A helical arginine, paired with an aspartate of the starting binder, is the most distinctive residue of this site on the mRNA interferase RelE/StbE from Chromatiaceae. The binder is a nanobody, numbered sequentially along its chain. All structures and binding effects are computational predictions, not measurements.

Target: MAHYQLKLHKDAAKFLRSLPARMRDRVRDKLDMLMDNPHDMQRLDVKPMVGENGLWRLRVGSIRLIYEVQEHYLVIYVVTAGNRGDVYKKRG

Starting nanobody: QVQLVESGGGSVQAGGSLRLSCAASGSTSIIGVMGWFRQAPGKEREGVAALLVDIGATYYANSVKGRFTVSLDNAKNTVYLQMNSLKPEDTALYYCAAGEEHDFQSMMTGDADYWGQGTQVTVSA

In silico complex, binder last:
């Protein structure tokens, strides 16, 4: 059973919709796992972001998702999604 | 500016299956989440299942998990609810709902932006 609910920033949702179906399915599968345990470093390629308190990065192939775990609300908020270099530029 | 039209309700004996459909029309590009609510007589309306339309991530109420499946046909702007192993307590008026947000909050709280008129599901013992 999922312990967390997913929330996507509008721009992250748009990026994910633009993915080829196979890659979108892979990302969805990883996000389902994230909702079970947002810090599961054993099954997911996740780690805290350096210098960004409270933010984490999930990697799926060439795709990076930056997310925040809102523990009070049990929400995983995906703030940014993009390709490797692009996701770090948008955060500026 | 979004219209939702449900279909597929009906009567079935316990253990049976039904598939509900909800076709979205109008400004469908603004939809971020779609899903289903239900309300039995004398009970509060409850969220049943939903999905985020852009990625296909899903949410299920504990009472239906493992028995119900929500899915989306992007080409038809249609969300489905496959209901298997139906029980008498699943008897309710089922509503399709949609929100502009990209999270499940409105499908959990009942604050969806758009609603269908509902389709009755009746499960006999």
């Amino acid at each position: 059973m999922a312990h967390y609910q997913l929330k996507l920033h509008k721009d992250a949702a748009k990026f994910l919709r633009s993915l080829p179906a196979r890659m979108r399915d892979r990302v969805r599968d990883k996000l389902d796992m994230l909702m079970d345990n947002p810090h599961d470093m054993q099954r997911l390629d996740v780690k805290p972001m350096v210098g960004e308190n409270g933010l984490w990065r999930l990697r799926v192939g060439s795709i990076r998702l930056i997310y925040e775990v809102q523990e009070h609300y049990l929400v995983i908020y995906v703030v940014t999604a993009g390709n490797r270099g692009d996701v770090y530029k948008k955060r500026g | 500016q979004v219209q939702l039209v449900e279909s597929g309700g009906g009567s079935v004996q316990a253990g049976g299956s039904l598939r509900l459909s909800c076709a979205a029309s109008g400004s469908t590009s603004i939809i971020g989440v779609m899903g289903w609510f239900r309300q039995a007589p004398g009970k509060e309306r409850e969220g049943v299942a939903a999905l985020l339309v852009d990625i296909g991530a899903t949410y299920y109420a504990n009472s239906v998990k493992g028995r119900f499946t929500v899915s989306l046909d992007n080409a038809k702007n249609t969300v489905y609810l496959q209901m298997n192993s139906l029980k008498p307590e699943d008897t309710a008026l089922y509503y399709c709902a949609a929100g502009e947000e990209h999270d499940f909050q409105s499908m959990m709280t009942g604050d969806a932006d758009y609603w269908g008129q509902g389709t009755q599901v009746t499960v006999s013992a």

The nanobody's CDR2 meets the target's helices, including that arginine, Arg17, and joins CDR3 along the strand from Gln5 to Leu8. Every swap is in the binder. Each mutant is made from, and compared with, the reference: the best design so far.

## Mutant 1

Ile55Tyr is predicted to be very harmful. In CDR2, Ile55 nestles among the target's Leu16, Arg24, Val27 and Arg28. The mutant cannot be placed reliably, and its ring may be too large for this helical pocket.

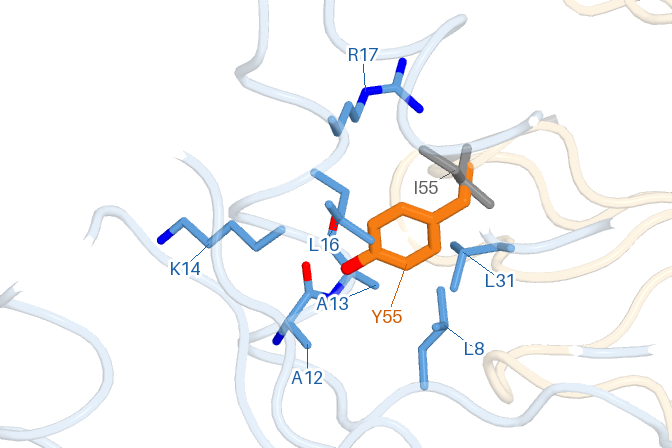
Ile55Tyr overlaid on the reference pose near target Leu8, Leu16 and Leu31, with the old side chain gray, the new one orange and target residues blue. Here and below, any dashes link polar atoms that lie close in one sampled model; only those that persist from model to model count as bonds in the text.

## Mutant 2

Gly56Glu is expected to leave affinity about unchanged. Like glycine, the glutamate only grazes target Arg28, forming no salt bridge. Neighboring Ile55 gains target Leu8 but loses Val27 and Arg28. The reference stays.

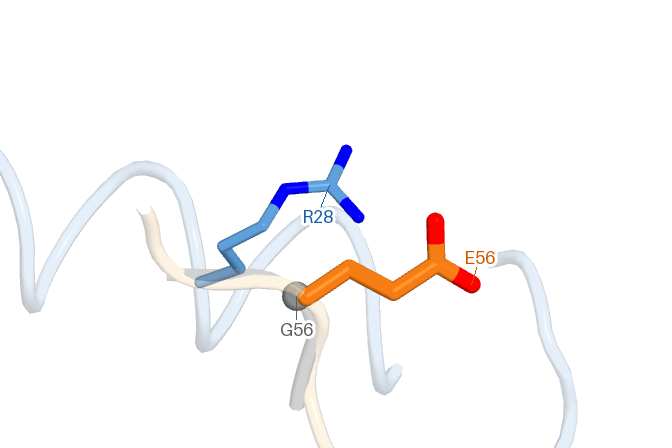
Gly56Glu beside target Arg28.

## Mutant 3

Ile55Glu is computed to be highly unfavorable, and no dependable binding mode emerges. Although arginines border the pocket, replacing isoleucine would probably bury a charge against target Leu16 and Val27.

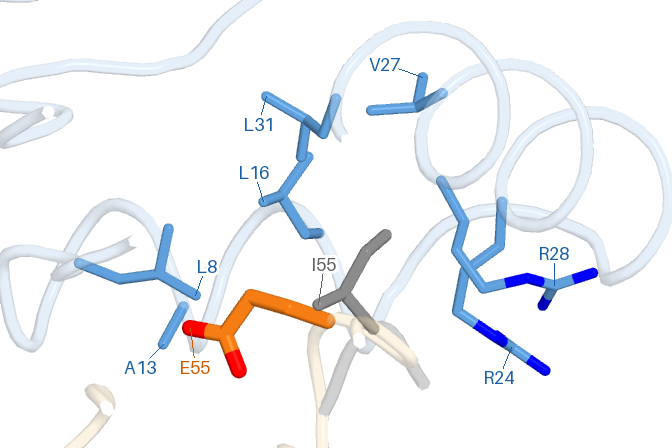
Ile55Glu overlaid on the reference pose near target Leu16, Arg24, Val27 and Arg28.

## Mutant 4

Ile55His/Gly56Ser/Tyr59Thr is predicted to destabilize the complex severely. These CDR2 swaps replace the pocket isoleucine, the glycine near target Arg28 and the tyrosine resting on target Gln5. The pose is uncertain. Losing Ile55 could suffice, but no swap is isolated.

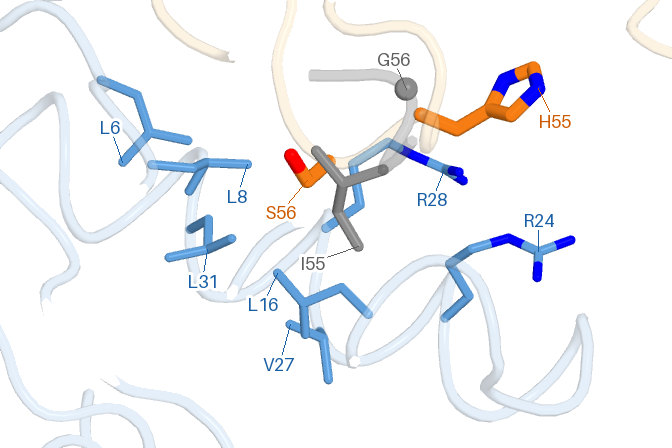
Ile55His and Gly56Ser overlaid on the reference pose near target Leu16, Val27 and Arg28.

## Mutant 5

The Asp54Glu/Gly56Asp/Met108Asp mutant is predicted to bind far more weakly. In the reference, Asp54 pairs with target Arg17 and CDR3's Met108 lies against target Gln5. Added negative charge might seem suited to the nearby arginines, but no convincing pose results and the cause remains unresolved.

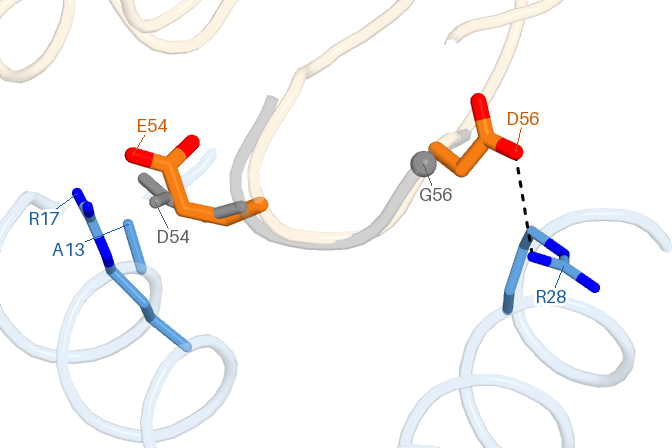
Asp54Glu and Gly56Asp with target Ala13, Arg17 and Arg28.

## Mutant 6

Asp54Asn is predicted to be harmless, without improving on the reference. The salt bridge to target Arg17 disappears, but asparagine still contacts Ala13 and Arg17 and hydrogen-bonds to the Ala13 backbone. Binder Asn74 also gains a hydrogen bond to Arg17, so the charge pair appears replaceable.

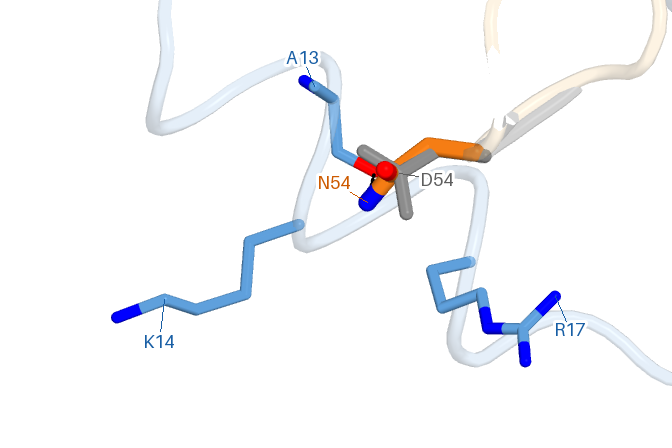
Asp54Asn with target Ala13, Lys14 and Arg17.

## Mutant 7

Tyr59Asn/Asp103Asn/Phe104Arg is expected to reduce affinity. The original residues line the target strand: Tyr59 against Gln5, Asp103 against Lys7, and Phe104 loosely near Gln5 and Leu6. The mutant's placement is doubtful, so the loss cannot be traced to one contact.

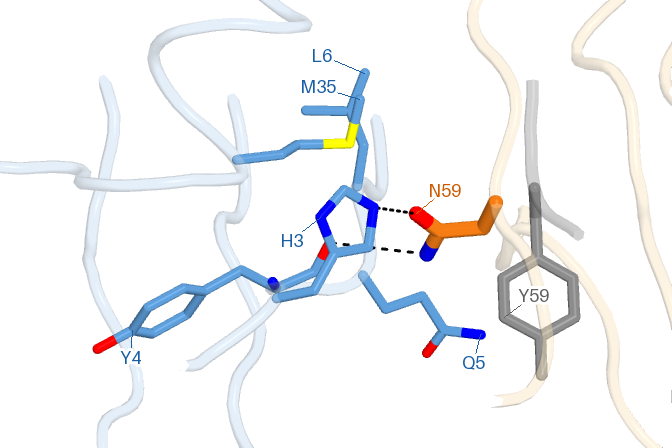
Tyr59Asn near target Tyr4, Gln5 and Leu6.

## Mutant 8

Gly56Ile is computed to be strongly unfavorable. Glycine scarcely reaches target Arg28, and the mutant has no trustworthy pose. Since glutamate is tolerated here, branching close to the backbone may be what strains the loop.

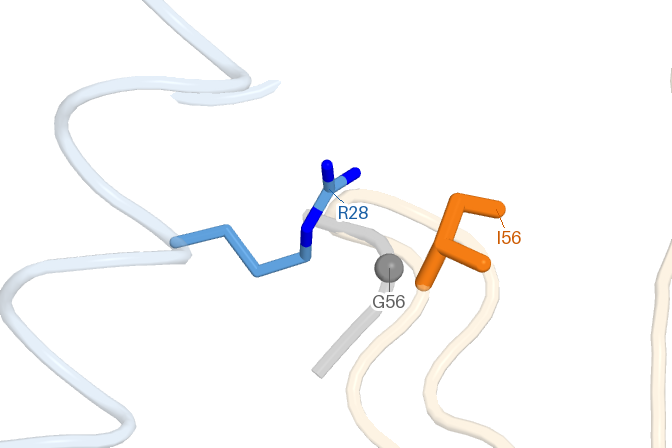
Gly56Ile beside target Arg28.

## Mutant 9

Ala57Val is predicted to stabilize the complex. This CDR2 alanine only brushes the target's Leu6, Arg28, Asp32 and Met35, whereas valine sits firmly against Leu6, Leu31 and Met35. Its extra methyl groups plausibly fill a hydrophobic gap between strand and helix. This mutant becomes the reference.

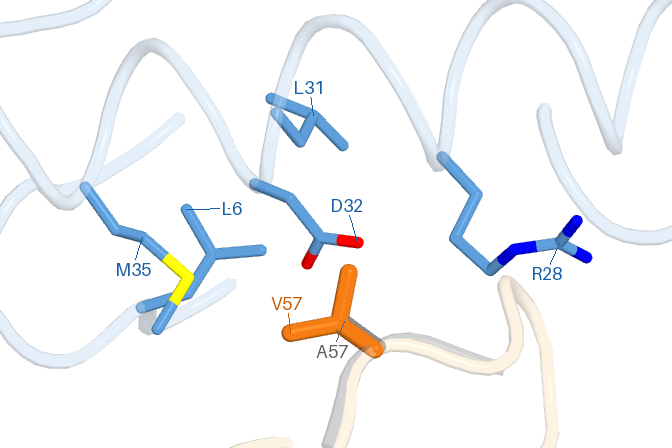
Ala57Val with target Leu6, Leu31 and Met35.

## Mutant 10

His102Gly/Phe104Leu/Met108Phe, all in CDR3, is expected to reduce affinity sharply. Gly102 keeps the backbone hydrogen bond to target Leu8 but loses the histidine's packing against Leu8, Lys10 and Ala13, while Phe108 makes only slight contact with Gln5. Leu104 gains a backbone hydrogen bond to Leu6, and binder Gln105 engages Gln5 and Val75. The lost packing may outweigh these gains.

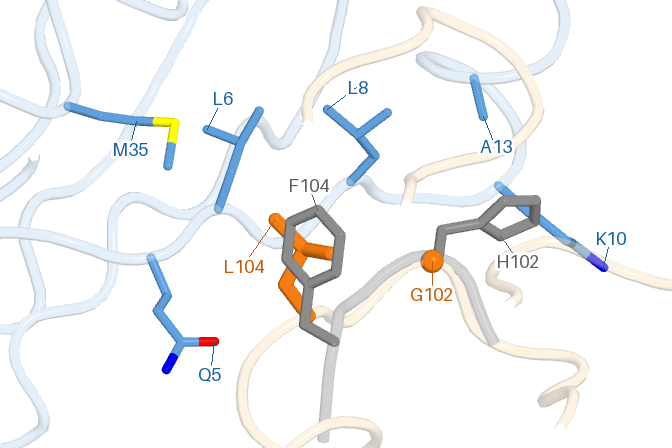
His102Gly and Phe104Leu with target Leu6, Leu8, Lys10 and Ala13.

## Mutant 11

Ser29Asn/Val53Tyr/Phe104Trp is predicted to be very harmful. In CDR1, previously unengaged position 29 gains a backbone hydrogen bond with target Arg17. Tyr53 loses valine's marginal contact with Arg17, and Trp104 settles against target Gln5. These contacts do not explain the loss.

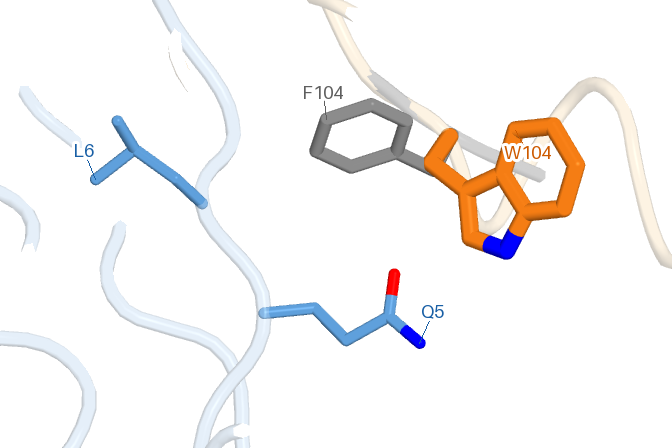
Phe104Trp with target Gln5 and Leu6.

## Mutant 12

With Leu52Phe, the nanobody is predicted to bind much more weakly. Both side chains at this CDR2 position contact target Leu6 and Leu8. The partners being unchanged, the rigid ring may simply fit less well than leucine.

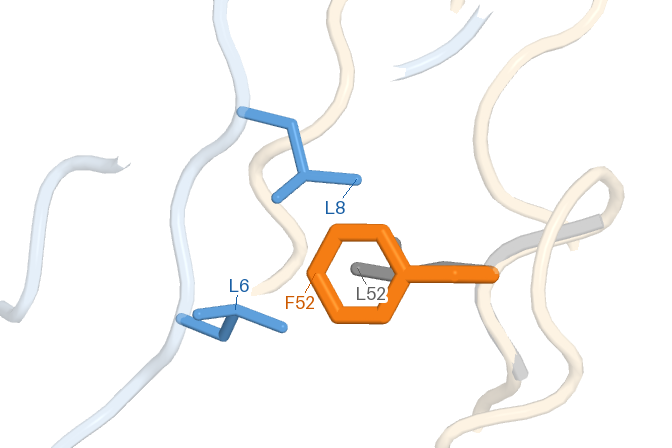
Leu52Phe against target Leu6 and Leu8.

## Mutant 13

Asp54Ala is expected to enhance affinity. Alanine keeps the contact with target Ala13 while giving up Arg17 and its salt bridge. A methyl group may suit this spot because it avoids stripping water from a polar side chain, whether aspartate or asparagine. The swap joins Val57 in the reference.

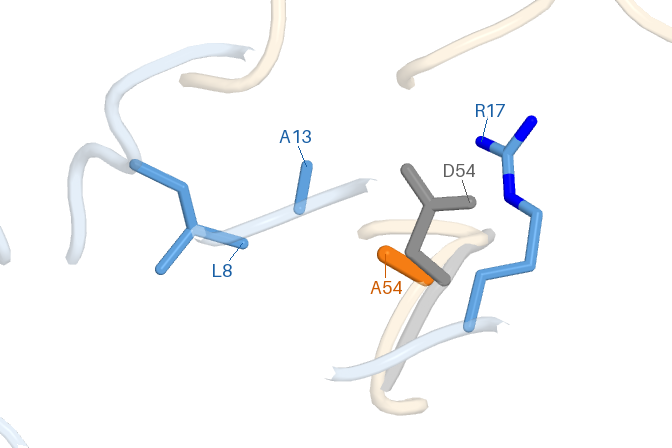
Asp54Ala with target Leu8, Ala13 and Arg17.

## Mutant 14

Val53Thr/Phe104Leu/Gln105Arg is computed to be favorable. Threonine's hydroxyl allows a hydrogen bond to target Arg17, which valine only skims. Leu104 pairs its backbone with target Leu6, and Arg105 reaches target Val75, where glutamine had no lasting contact. Elsewhere, binder Ala54 meets Arg17 and binder Glu101 forms a salt bridge with Lys7, while His102 loses Lys10. No swap can be credited alone, and all three are carried forward.

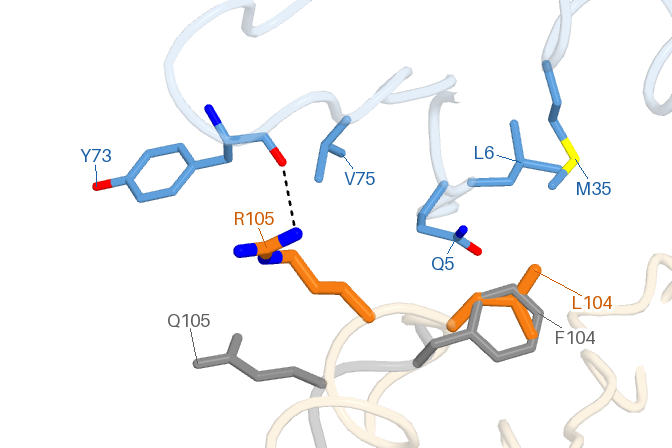
Phe104Leu and Gln105Arg with target Gln5, Leu6 and Val75.

## Mutant 15

Ile55Phe is predicted to destabilize the complex greatly. The ring retains target Leu16, Arg24 and Arg28, loses Val27, and adds Leu8, Leu31 and a backbone hydrogen bond with Arg28. Wider contact need not mean a better fit, and the pocket seems to require isoleucine's shape as well as its hydrophobicity.

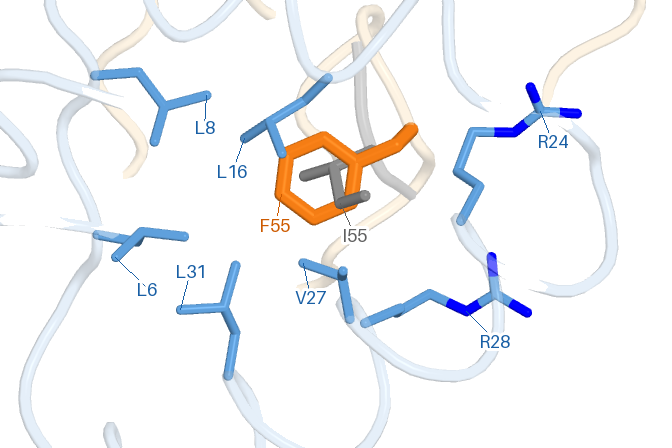
Ile55Phe among target Leu8, Leu16, Arg24, Arg28 and Leu31.

## Mutant 16

Ala54Asp/Glu101Asp/His102Gly is computed to be highly unfavorable. Asp54 restores the salt bridge to target Arg17, but binder Thr53 loses its hydrogen bond there. The salt bridge from position 101 moves from target Lys7 to Lys10, and Gly102 keeps its backbone bond while losing packing against Leu8 and Ala13. Reversing the earlier alanine swap probably contributes, as may removing the histidine.

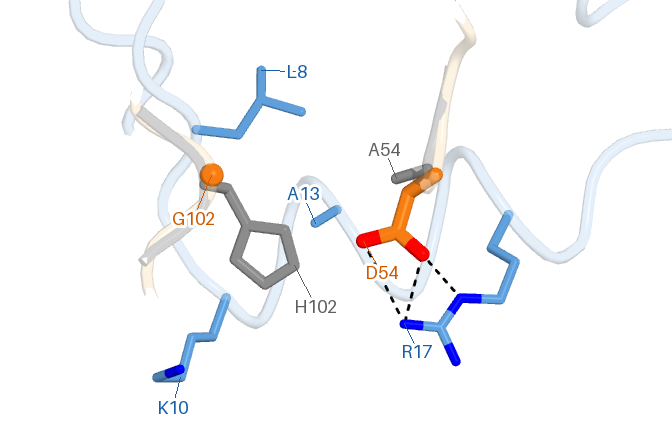
Ala54Asp and His102Gly with target Leu8, Lys10, Ala13 and Arg17.

## Mutant 17

His102Trp is expected to reduce affinity substantially. Tryptophan preserves the backbone bond to target Leu8, still contacts Leu8 and Ala13, and adds Lys10. However, binder Ala54 loses Arg17 and Glu101 loses its salt bridge to Lys7, suggesting that the larger ring displaces neighboring contacts.

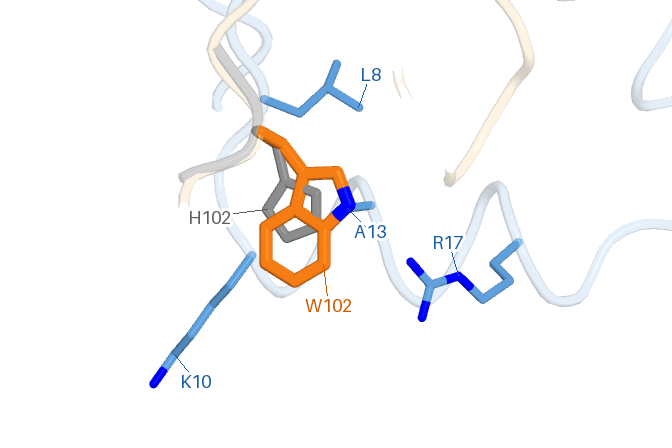
His102Trp with target Leu8, Lys10, Ala13 and Arg17.

## Mutant 18

The Leu52Phe/Ala54Val/Ile55Glu mutant is predicted to bind far more weakly. It alters the CDR2 residues facing the target's strand leucines, Ala13 and helical pocket, and no reliable pose is found. Leu52Phe and Ile55Glu are each predicted to be very harmful alone, so little can be inferred about Val54.

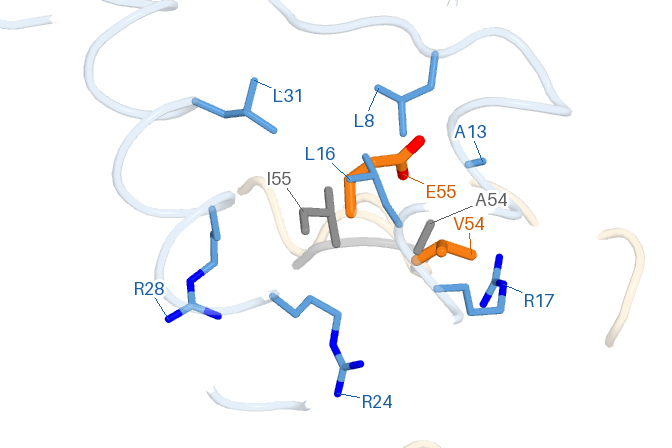
Ile55Glu and Ala54Val overlaid on the reference pose near target Ala13, Leu16, Arg17 and Arg28.

## Mutant 19

Ile55Trp is predicted to be severely harmful. Isoleucine's packing from target Leu16 to Arg28 gives way to an unresolved pose. As with the other rings tried here, a poor steric fit is the likely reason.

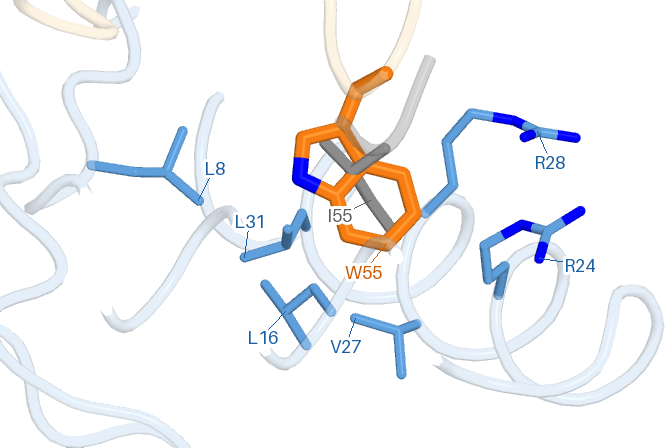
Ile55Trp near target Leu16, Arg24, Val27 and Arg28.

## What the target wants

The best design is mutant 14, carrying Val53Thr/Asp54Ala/Ala57Val/Phe104Leu/Gln105Arg. It has a confidently modelled interface and is predicted to bind much more tightly than the starting nanobody.

Final nanobody: QVQLVESGGGSVQAGGSLRLSCAASGSTSIIGVMGWFRQAPGKEREGVAALLTAIGVTYYANSVKGRFTVSLDNAKNTVYLQMNSLKPEDTALYYCAAGEEHDLRSMMTGDADYWGQGTQVTVSA

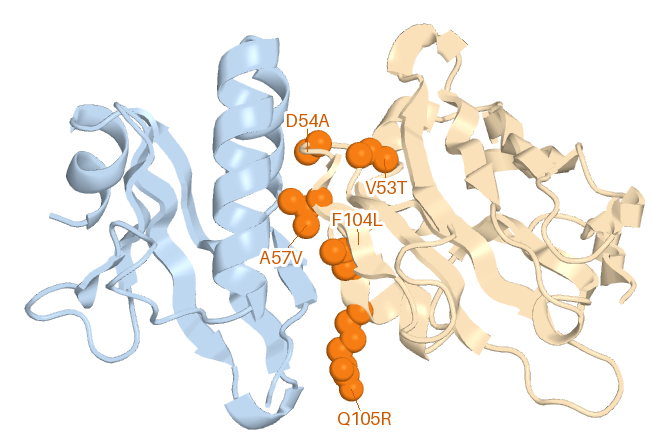
The final complex, with the target pale blue, the binder pale orange and side chains that differ from the start as orange spheres.

The predictions favor closely fitted aliphatic side chains in CDR2: Leu52 against target Leu6 and Leu8, Ile55 in the pocket of Leu16, Arg24, Val27 and Arg28, and Val57 against Leu6, Leu31 and Met35. Beside target Ala13 and Arg17, they prefer a small, neutral Ala54 to a salt-bridging aspartate.

Along the target strand, they favor keeping His102, whose backbone bonds to Leu8 while its ring packs against Leu8 and Ala13. Thr53 at target Arg17, Leu104 at Leu6 and Arg105 at Val75 are supported as a set, accompanied by the salt bridge from binder Glu101 to Lys7. Binder Tyr59 and Asp103 remain against Gln5 and Lys7, though neither is tested alone.

The predictions disfavor phenylalanine at binder position 52, rings or an acid at 55, isoleucine at 56, and tryptophan or probably glycine at 102. Overall, they reward a snug hydrophobic fit more than added bulk or extra acids near the target's arginines.